Editing a minibinder against a DUF4160 domain-containing protein

The target is a DUF4160 domain-containing protein from an Alphaproteobacteria bacterium.

Target sequence: MRTKNATGPADHRVSRGPGRAGLGAEGQAGFEMANLRPERTGLPFVVFISQKGGARHDVRVKVARAPKVRPAEMVTVALRPSVRVVRGRLDPRDLDLLRHWLEINEQVIVDYWNGDIEYTEDALSALRQIEH

Starting binder sequence: QVEPGEELLARMLDADGRVYIWTRDEQGRVRLRVFDPQGRLILELPIPTGEIDPDTADESAALAQSILDNQ

Predicted complex (target, then binder):
């Protein structure tokens, strides 16, 4: 029930009406991101999700140590065509946990990446935890 | 939050309620500013690359978070 769009397909973009948006609107409008603590996911690390923005690749997430994130230890994980590490290192058990979480949340994460979920809070509310 | 003439590139909300905002100014310089839950500016970093995508934003967000967590 949280899909109270502004009623018309064009209406939710009214504030962007001044027409100099010739180059892709995502490059000019900015994009949203969030990170998720273990308490929200059931995973033993912090997860970063985002909208696509100007990325030229398909959906990815990042993970980092909890409670304190260290930039040099961030791991980048692609979702498609299969869940795989594309940068960094994640031991097999942690990768298996992440894969499970990504699989049960794939639609939400992909929809958020694609901009099909307009508000970050709605994406966060739709995400499910893994069971312990 | 975005100043006149600046372009919003990205925004992040972290788990502590901090808001991270990437902007580009009219000279093309990119910066990351971090605000606490009360809206006070608590960190500002120049970002050397002129393009912000999820990977570069996540890298700079992680750097900012590391700096703030060590204060």
């Amino acid at each position: 029930m949280r899909t109270k769009n502004a009623t018309g397909p064009a209406d939710h973009r009214v504030s962007r009406g001044p027409g100099r948006a010739g180059l892709g609107a995502e490059g000019q409008a900015g994009f949203e991101m969030a990170n998720l603590r273990p308490e929200r996911t059931g995973l033993p690390f912090v997860v970063f999700i985002s909208q696509k923005g100007g990325a030229r690749h398909d959906v990815r997430v990042k993970v980092a140590r909890a409670p304190k994130v260290r930039p040099a230890e961030m791991v980048t994980v692609a979702l498609r065509p299969s869940v795989r590490v594309v940068r960094g290192r994640l031991d097999p058990r942690d990768l298996d946990l992440l894969r499970h979480w990504l699989e049960i949340n794939e639609q939400v994460i992909v929809d958020y990446w694609n901009g099909d979920i307009e508000y970050t809070e709605d994406a966060l509310s739709a995400l499910r935890q893994i069971e312990h | 939050q975005v100043e006149p003439g600046e372009e919003l590139l990205a925004r992040m909300l972290d788990a502590d309620g901090r808001v991270y905002i990437w902007t580009r100014d009219e000279q093309g310089r990119v910066r990351l500013r971090v605000f606490d839950p009360q809206g006070r500016l608590i960190l500002e970093l120049p970002i050397p690359t002129g393009e912000i995508d999820p990977d570069t934003a996540d890298e700079s967000a992680a750097l900012a978070q590391s700096i703030l967590d060590n204060q």

All structures and binding effects described here are computed predictions, not measurements.

1. How is the E7Q/L32V mutant predicted to bind compared with the starting binder, the first incumbent? It is predicted to bind more tightly, so it becomes the incumbent. Binder E7 only grazes target Q28, Q7 has no lasting contact, and position 32 has none before or after. The contacts do not explain the gain.

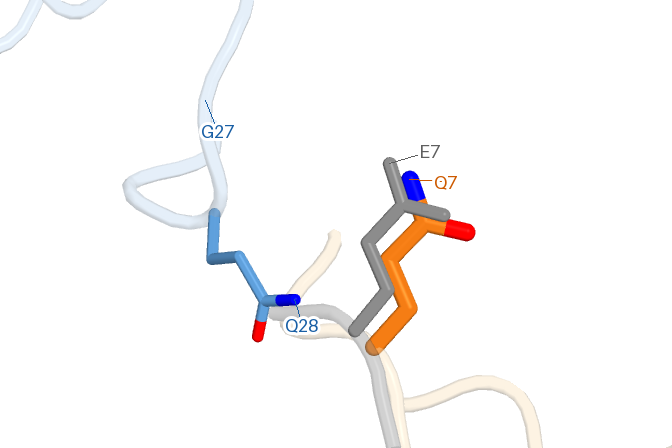
E7Q beside target G27 and Q28, with the old side chain gray, the new one orange and target residues blue. In every panel, a dashed line is a polar contact in that particular model; the text follows the consensus of the predictions, so the two can differ.

2. Does R11N/M12W improve predicted binding? No, it makes predicted binding far worse. In the incumbent, R11 pairs its backbone with target F31 and M33 and forms a salt bridge with E32, while M12 rests against target M33 and A34. The mutant has no reliable docked position. Losing the charge or crowding the paired strands could be responsible.

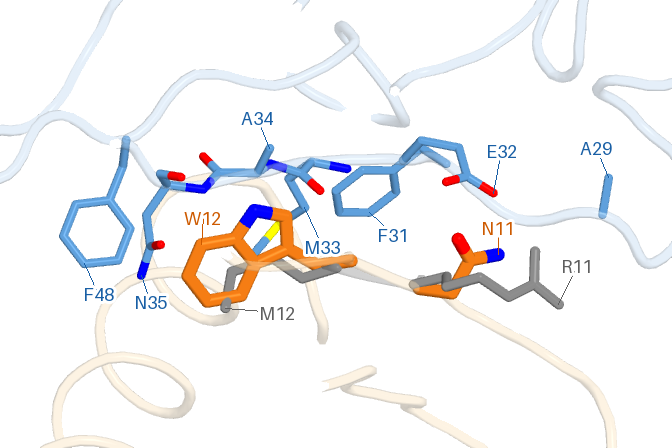
R11N/M12W laid onto the incumbent's pose, near target F31, E32, M33, A34 and F48.

3. Is L13V/P54E expected to bind less well than the incumbent? Yes, far weaker binding is expected. Binder L13 makes backbone hydrogen bonds with target M33 and N35, and helix residue P54 nestles against target F31, K52 and A55. With both sites altered, the binder cannot be placed with confidence, and neither edit can be singled out.

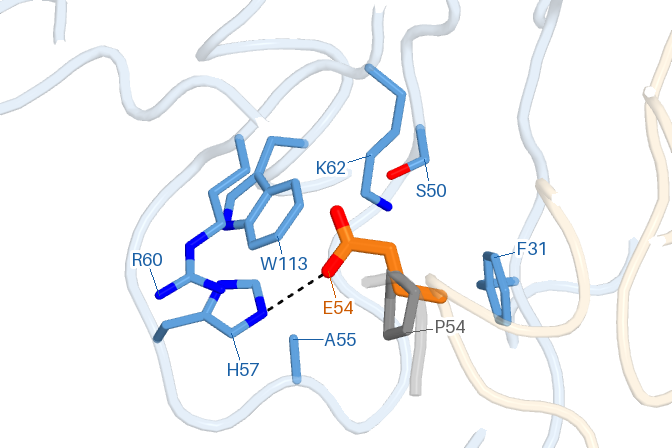
P54E among target F31, S50, A55, H57 and W113.

4. How does M12Y/S66Y compare with the incumbent in predicted binding? Its modelled binding is far weaker, and its placement is uncertain. Binder M12 lies against target M33 and A34, whereas S66 only skims target V69 and P71. A rigid ring may fit poorly where flexible methionine sits, though the other tyrosine could contribute.

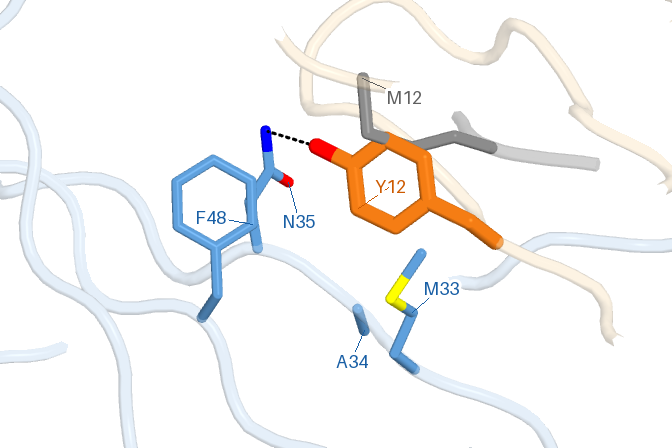
M12Y with target M33, A34, N35 and F48.

5. Is Q7E/V19T predicted to make the binder stick better? Yes, predicted binding improves, and this mutant becomes the incumbent. It restores the original E7 and adds a hydroxyl in the binder's second strand. Neither position steadily touches the target before or after, so the contacts offer no reason.

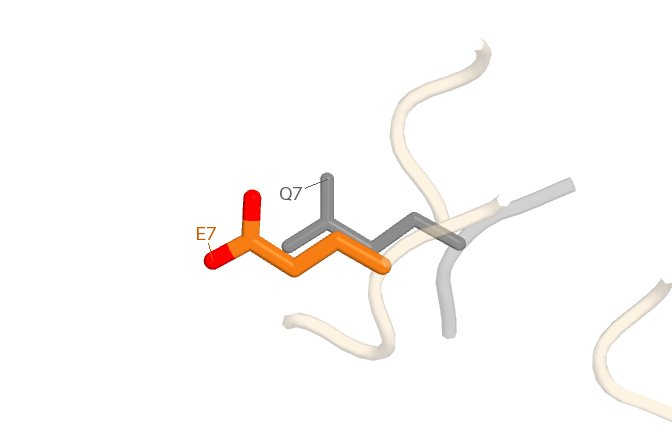
Q7E, with no target residue close enough to draw.

6. Should D58Q be expected to weaken binding? No, better binding is expected, and the edit is carried forward. Helix residue D58 touches target F48 and forms a salt bridge with K62. Q58 gives up that bridge but touches both residues and also reaches target M33. Binder D55 settles against target K62 and loses its hydrogen bond to H57. A longer, neutral side chain plausibly suits this partly hydrophobic patch better than a carboxylate.

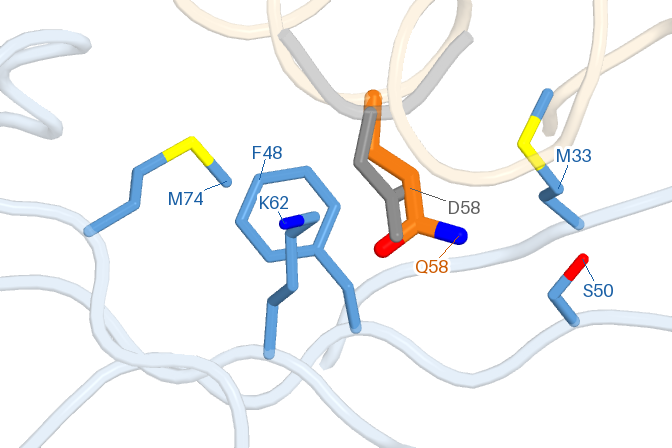
D58Q with target M33, F48, S50, K62 and M74.

7. Where does D14E stand against the incumbent in predicted affinity? It is predicted to bind more weakly. Binder D14 just brushes target N35, while E14 hydrogen-bonds to it and forms a salt bridge with target R37. Binder Q65 loses its own bond to N35, so the new contacts may partly be an exchange. Added polar contacts need not bring a net gain.

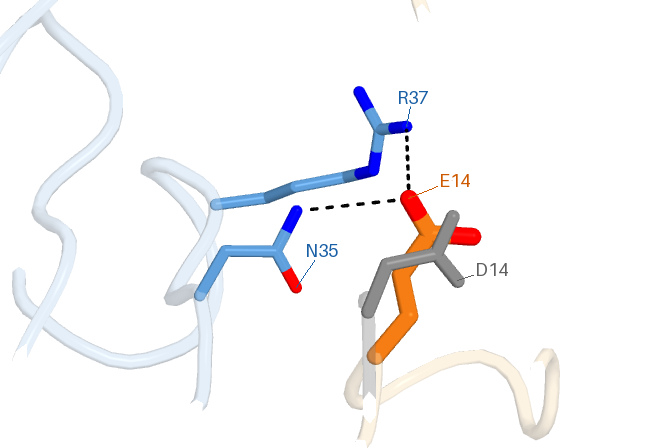
D14E beside target N35 and R37.

8. Does E7T help the binder stick in the model? No, predicted binding stays roughly where it is, and the incumbent remains. Neither side chain holds a target contact. Binder Q65 again loses its bond to target N35, which suggests that this loss alone does not account for the D14E result.

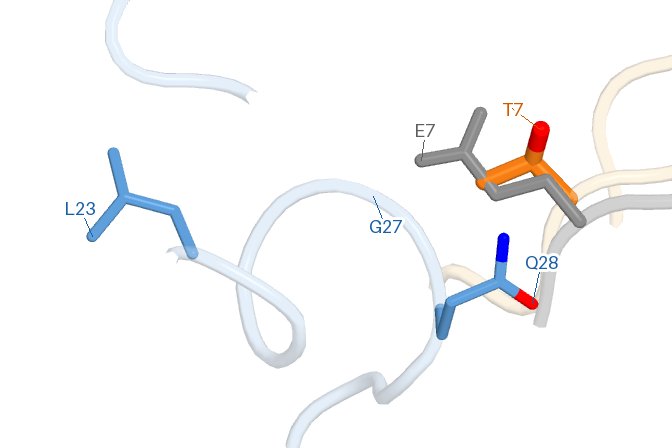
E7T near target L23, G27 and Q28.

9. Would one anticipate poorer predicted binding from A10V/D16Y? Yes, weaker binding is predicted. Binder A10 touches target F31, and V10 reaches M33 as well. In the binder's loop, Y16 leans on target R37 but cannot keep the salt bridge that D16 makes. The lost charge pair or crowding by valine could explain the decline.

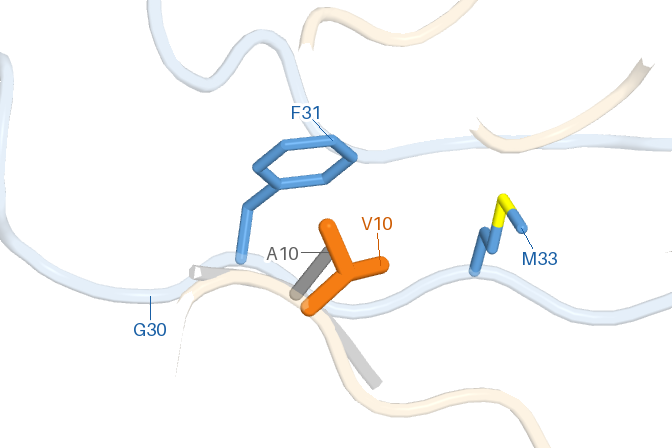
A10V with target G30, F31 and M33.

10. How is the M12F mutant predicted to bind relative to the incumbent? Its computed affinity is lower. F12 keeps methionine's contacts with target M33, A34 and F48 and adds N35. However, the binder's helix loses contacts from D55 to target K62, A62 to target M74 and Q65 to target N35. The ring may nudge the helix away, consistent with the declines in the tryptophan and tyrosine mutants.

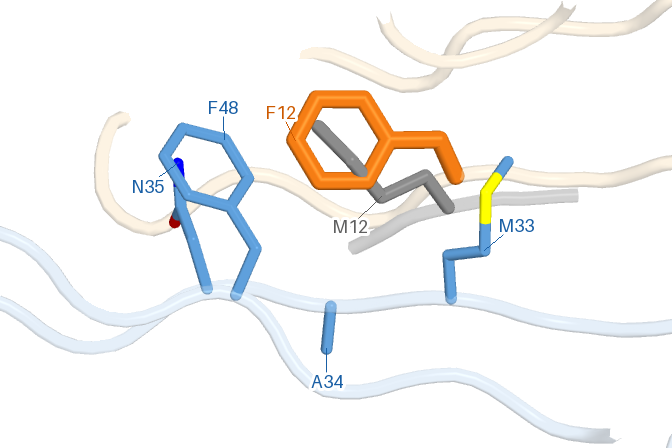
M12F against target M33, A34, N35 and F48.

11. Does D25N/V32M strengthen predicted binding? No, the prediction stays about level, and the incumbent is kept. These positions, on the binder's second and third strands, have no persistent target contact in either design. The binder shifts and its P54 leaves target K52, with little apparent consequence.

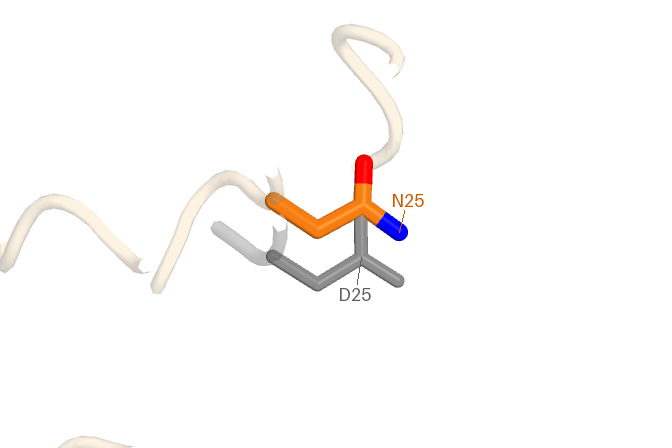
D25N, with no target residue within drawing range.

12. Is D16E/P54N expected to bind less well? Yes, weaker binding is expected. Binder E16 preserves the salt bridge with target R37. N54 trades proline's packing against target F31, K52, A55 and W113 for hydrogen bonds to S50 and the backbone of Q51 and K52. Those bonds probably fail to repay the lost nonpolar contact, although the two edits are not separated.

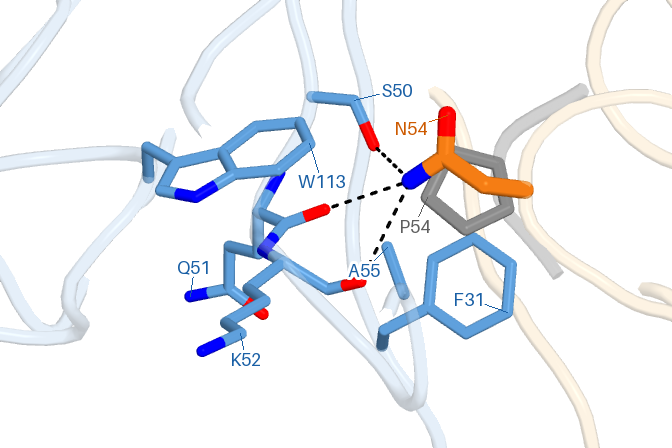
P54N among target F31, S50, Q51, K52, A55 and W113.

13. How does predicted binding of D53Q/L63K compare with the incumbent's? It is much the same, so neither edit is kept. Binder D53 grazes target F31, while Q53 rests on target G54. Position 63 only brushes target P71 as leucine or lysine. Both sites seem peripheral enough to tolerate these changes in charge.

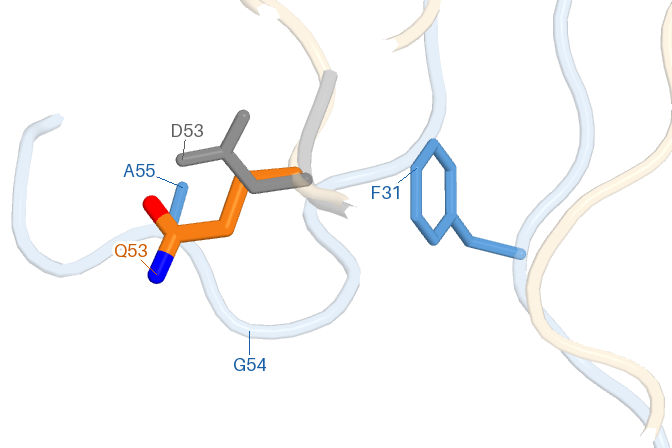
D53Q near target F31, G54 and A55.

14. Is R11E/D14E predicted to tighten binding? No, it makes modelled binding far worse. Binder E11 keeps its backbone bonds but faces target E32 with a like charge in place of a salt bridge. E14 only skims target N35, V69 and P71. The binder shifts, and its L13 loses the backbone bonds to target M33 and N35. Repulsion likely compounds the cost already seen for D14E.

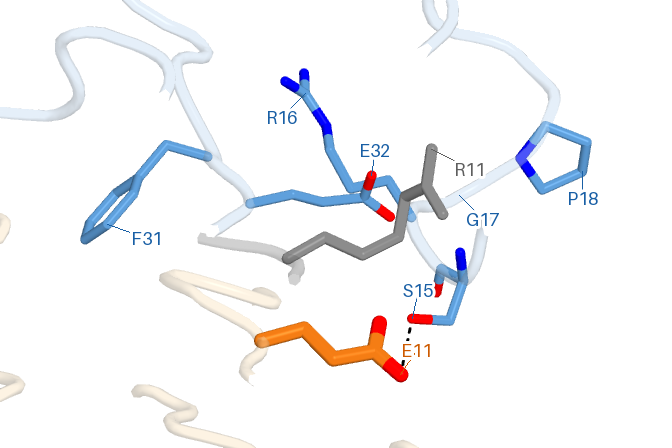
R11E near target R16, F31 and E32.

15. Is A57E expected to bind less well than the incumbent? Yes, much weaker binding is predicted. Helix residue A57 sits against target M33, and E57 touches both F31 and M33. This presses a larger, charged group onto hydrophobic side chains, probably stripping it of water with no countercharge in return.

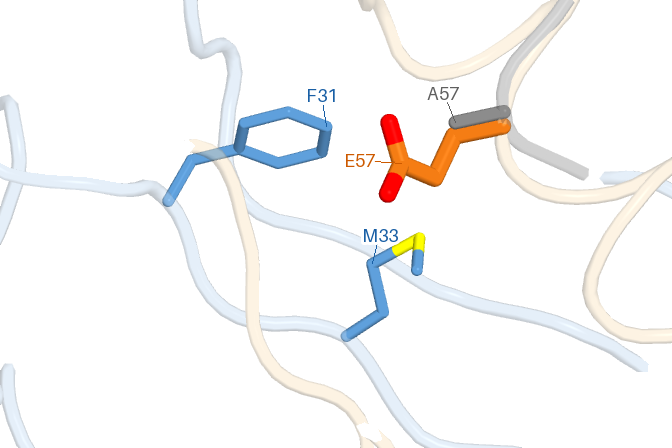
A57E against target F31 and M33.

16. How is E7Q/R11K predicted to fare against the incumbent? It is predicted to bind about equally well, and the incumbent stays. Binder position 7 remains out of steady contact. K11 retains the backbone bonds to target F31 and M33 but lacks arginine's salt bridge with E32. That bridge therefore seems dispensable, at least while the position stays positive.

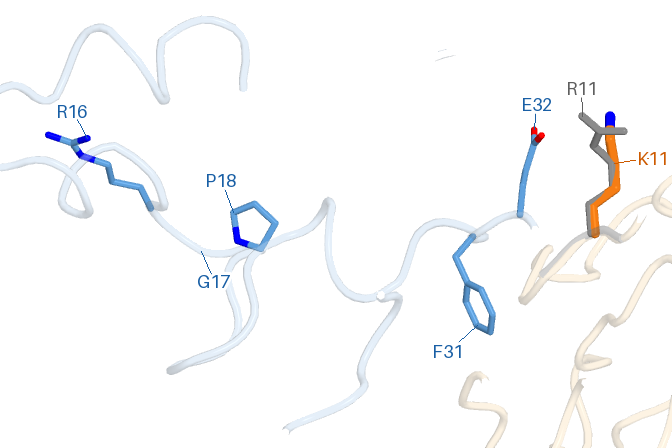
R11K near target R16, F31 and E32.

17. Does L13V/T19K improve modelled binding? No, modelled binding worsens. Binder V13 keeps leucine's backbone bonds to target M33 and N35, and position 19 has no stable target contact as either residue. The contacts leave the loss unexplained, though both mutants containing L13V fare worse.

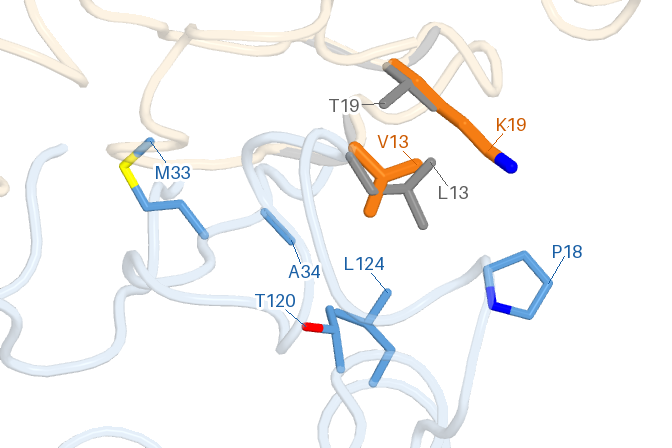
L13V/T19K with target P18, M33, A34, T120 and L124.

18. Should P54A be expected to bind less well than the incumbent? Yes, weaker binding is expected. Binder P54 touches target F31, K52, A55 and W113, while A54 reaches only W113. Binder D55 regains its hydrogen bond to target H57, evidently too little compensation. This single edit suggests that the proline ring fills the site best, as the glutamate and asparagine mutants also imply.

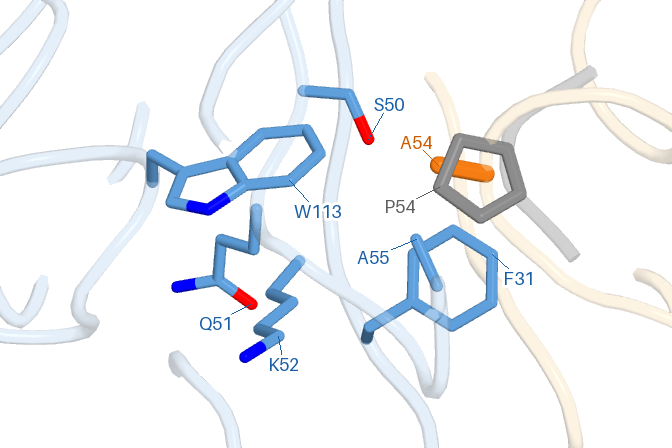
P54A among target F31, S50, Q51, K52, A55 and W113.

The best design overall is the mutant from trial 6. It differs from the start by V19T/L32V/D58Q and is predicted to bind far better, with a confidently modelled interface.

Final binder sequence: QVEPGEELLARMLDADGRTYIWTRDEQGRVRVRVFDPQGRLILELPIPTGEIDPDTAQESAALAQSILDNQ

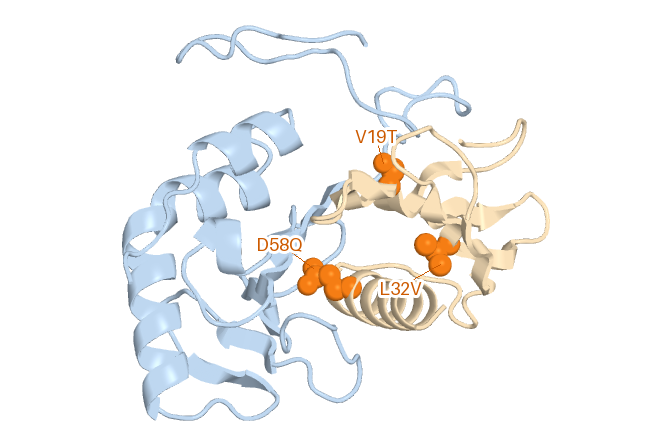
The final complex, with the target pale blue, the binder pale orange and side chains that differ from the start as orange spheres.

The predictions favor a binder whose first strand pairs, through the backbone of L9, R11 and L13, with target F31, M33 and N35. Along that strand they favor a positive residue at 11 facing target E32, flexible methionine at 12 against target M33, A34 and F48, and retaining L13 and D14. The best design also keeps a small A10 beside target F31 and an acidic D16 beside target R37, though neither is tested alone.

In the binder's helix, the predictions favor proline at 54 against target F31 and W113, small nonpolar alanine at 57 against target M33, and neutral glutamine at 58 spanning target M33, F48 and K62. T19 and V32 come with predicted gains, but their individual roles are unresolved. The predictions argue against aromatic rings at binder position 12, replacing P54, lengthening D14 to glutamate, and placing negative charge opposite target E32 or against the target's hydrophobic F31 and M33.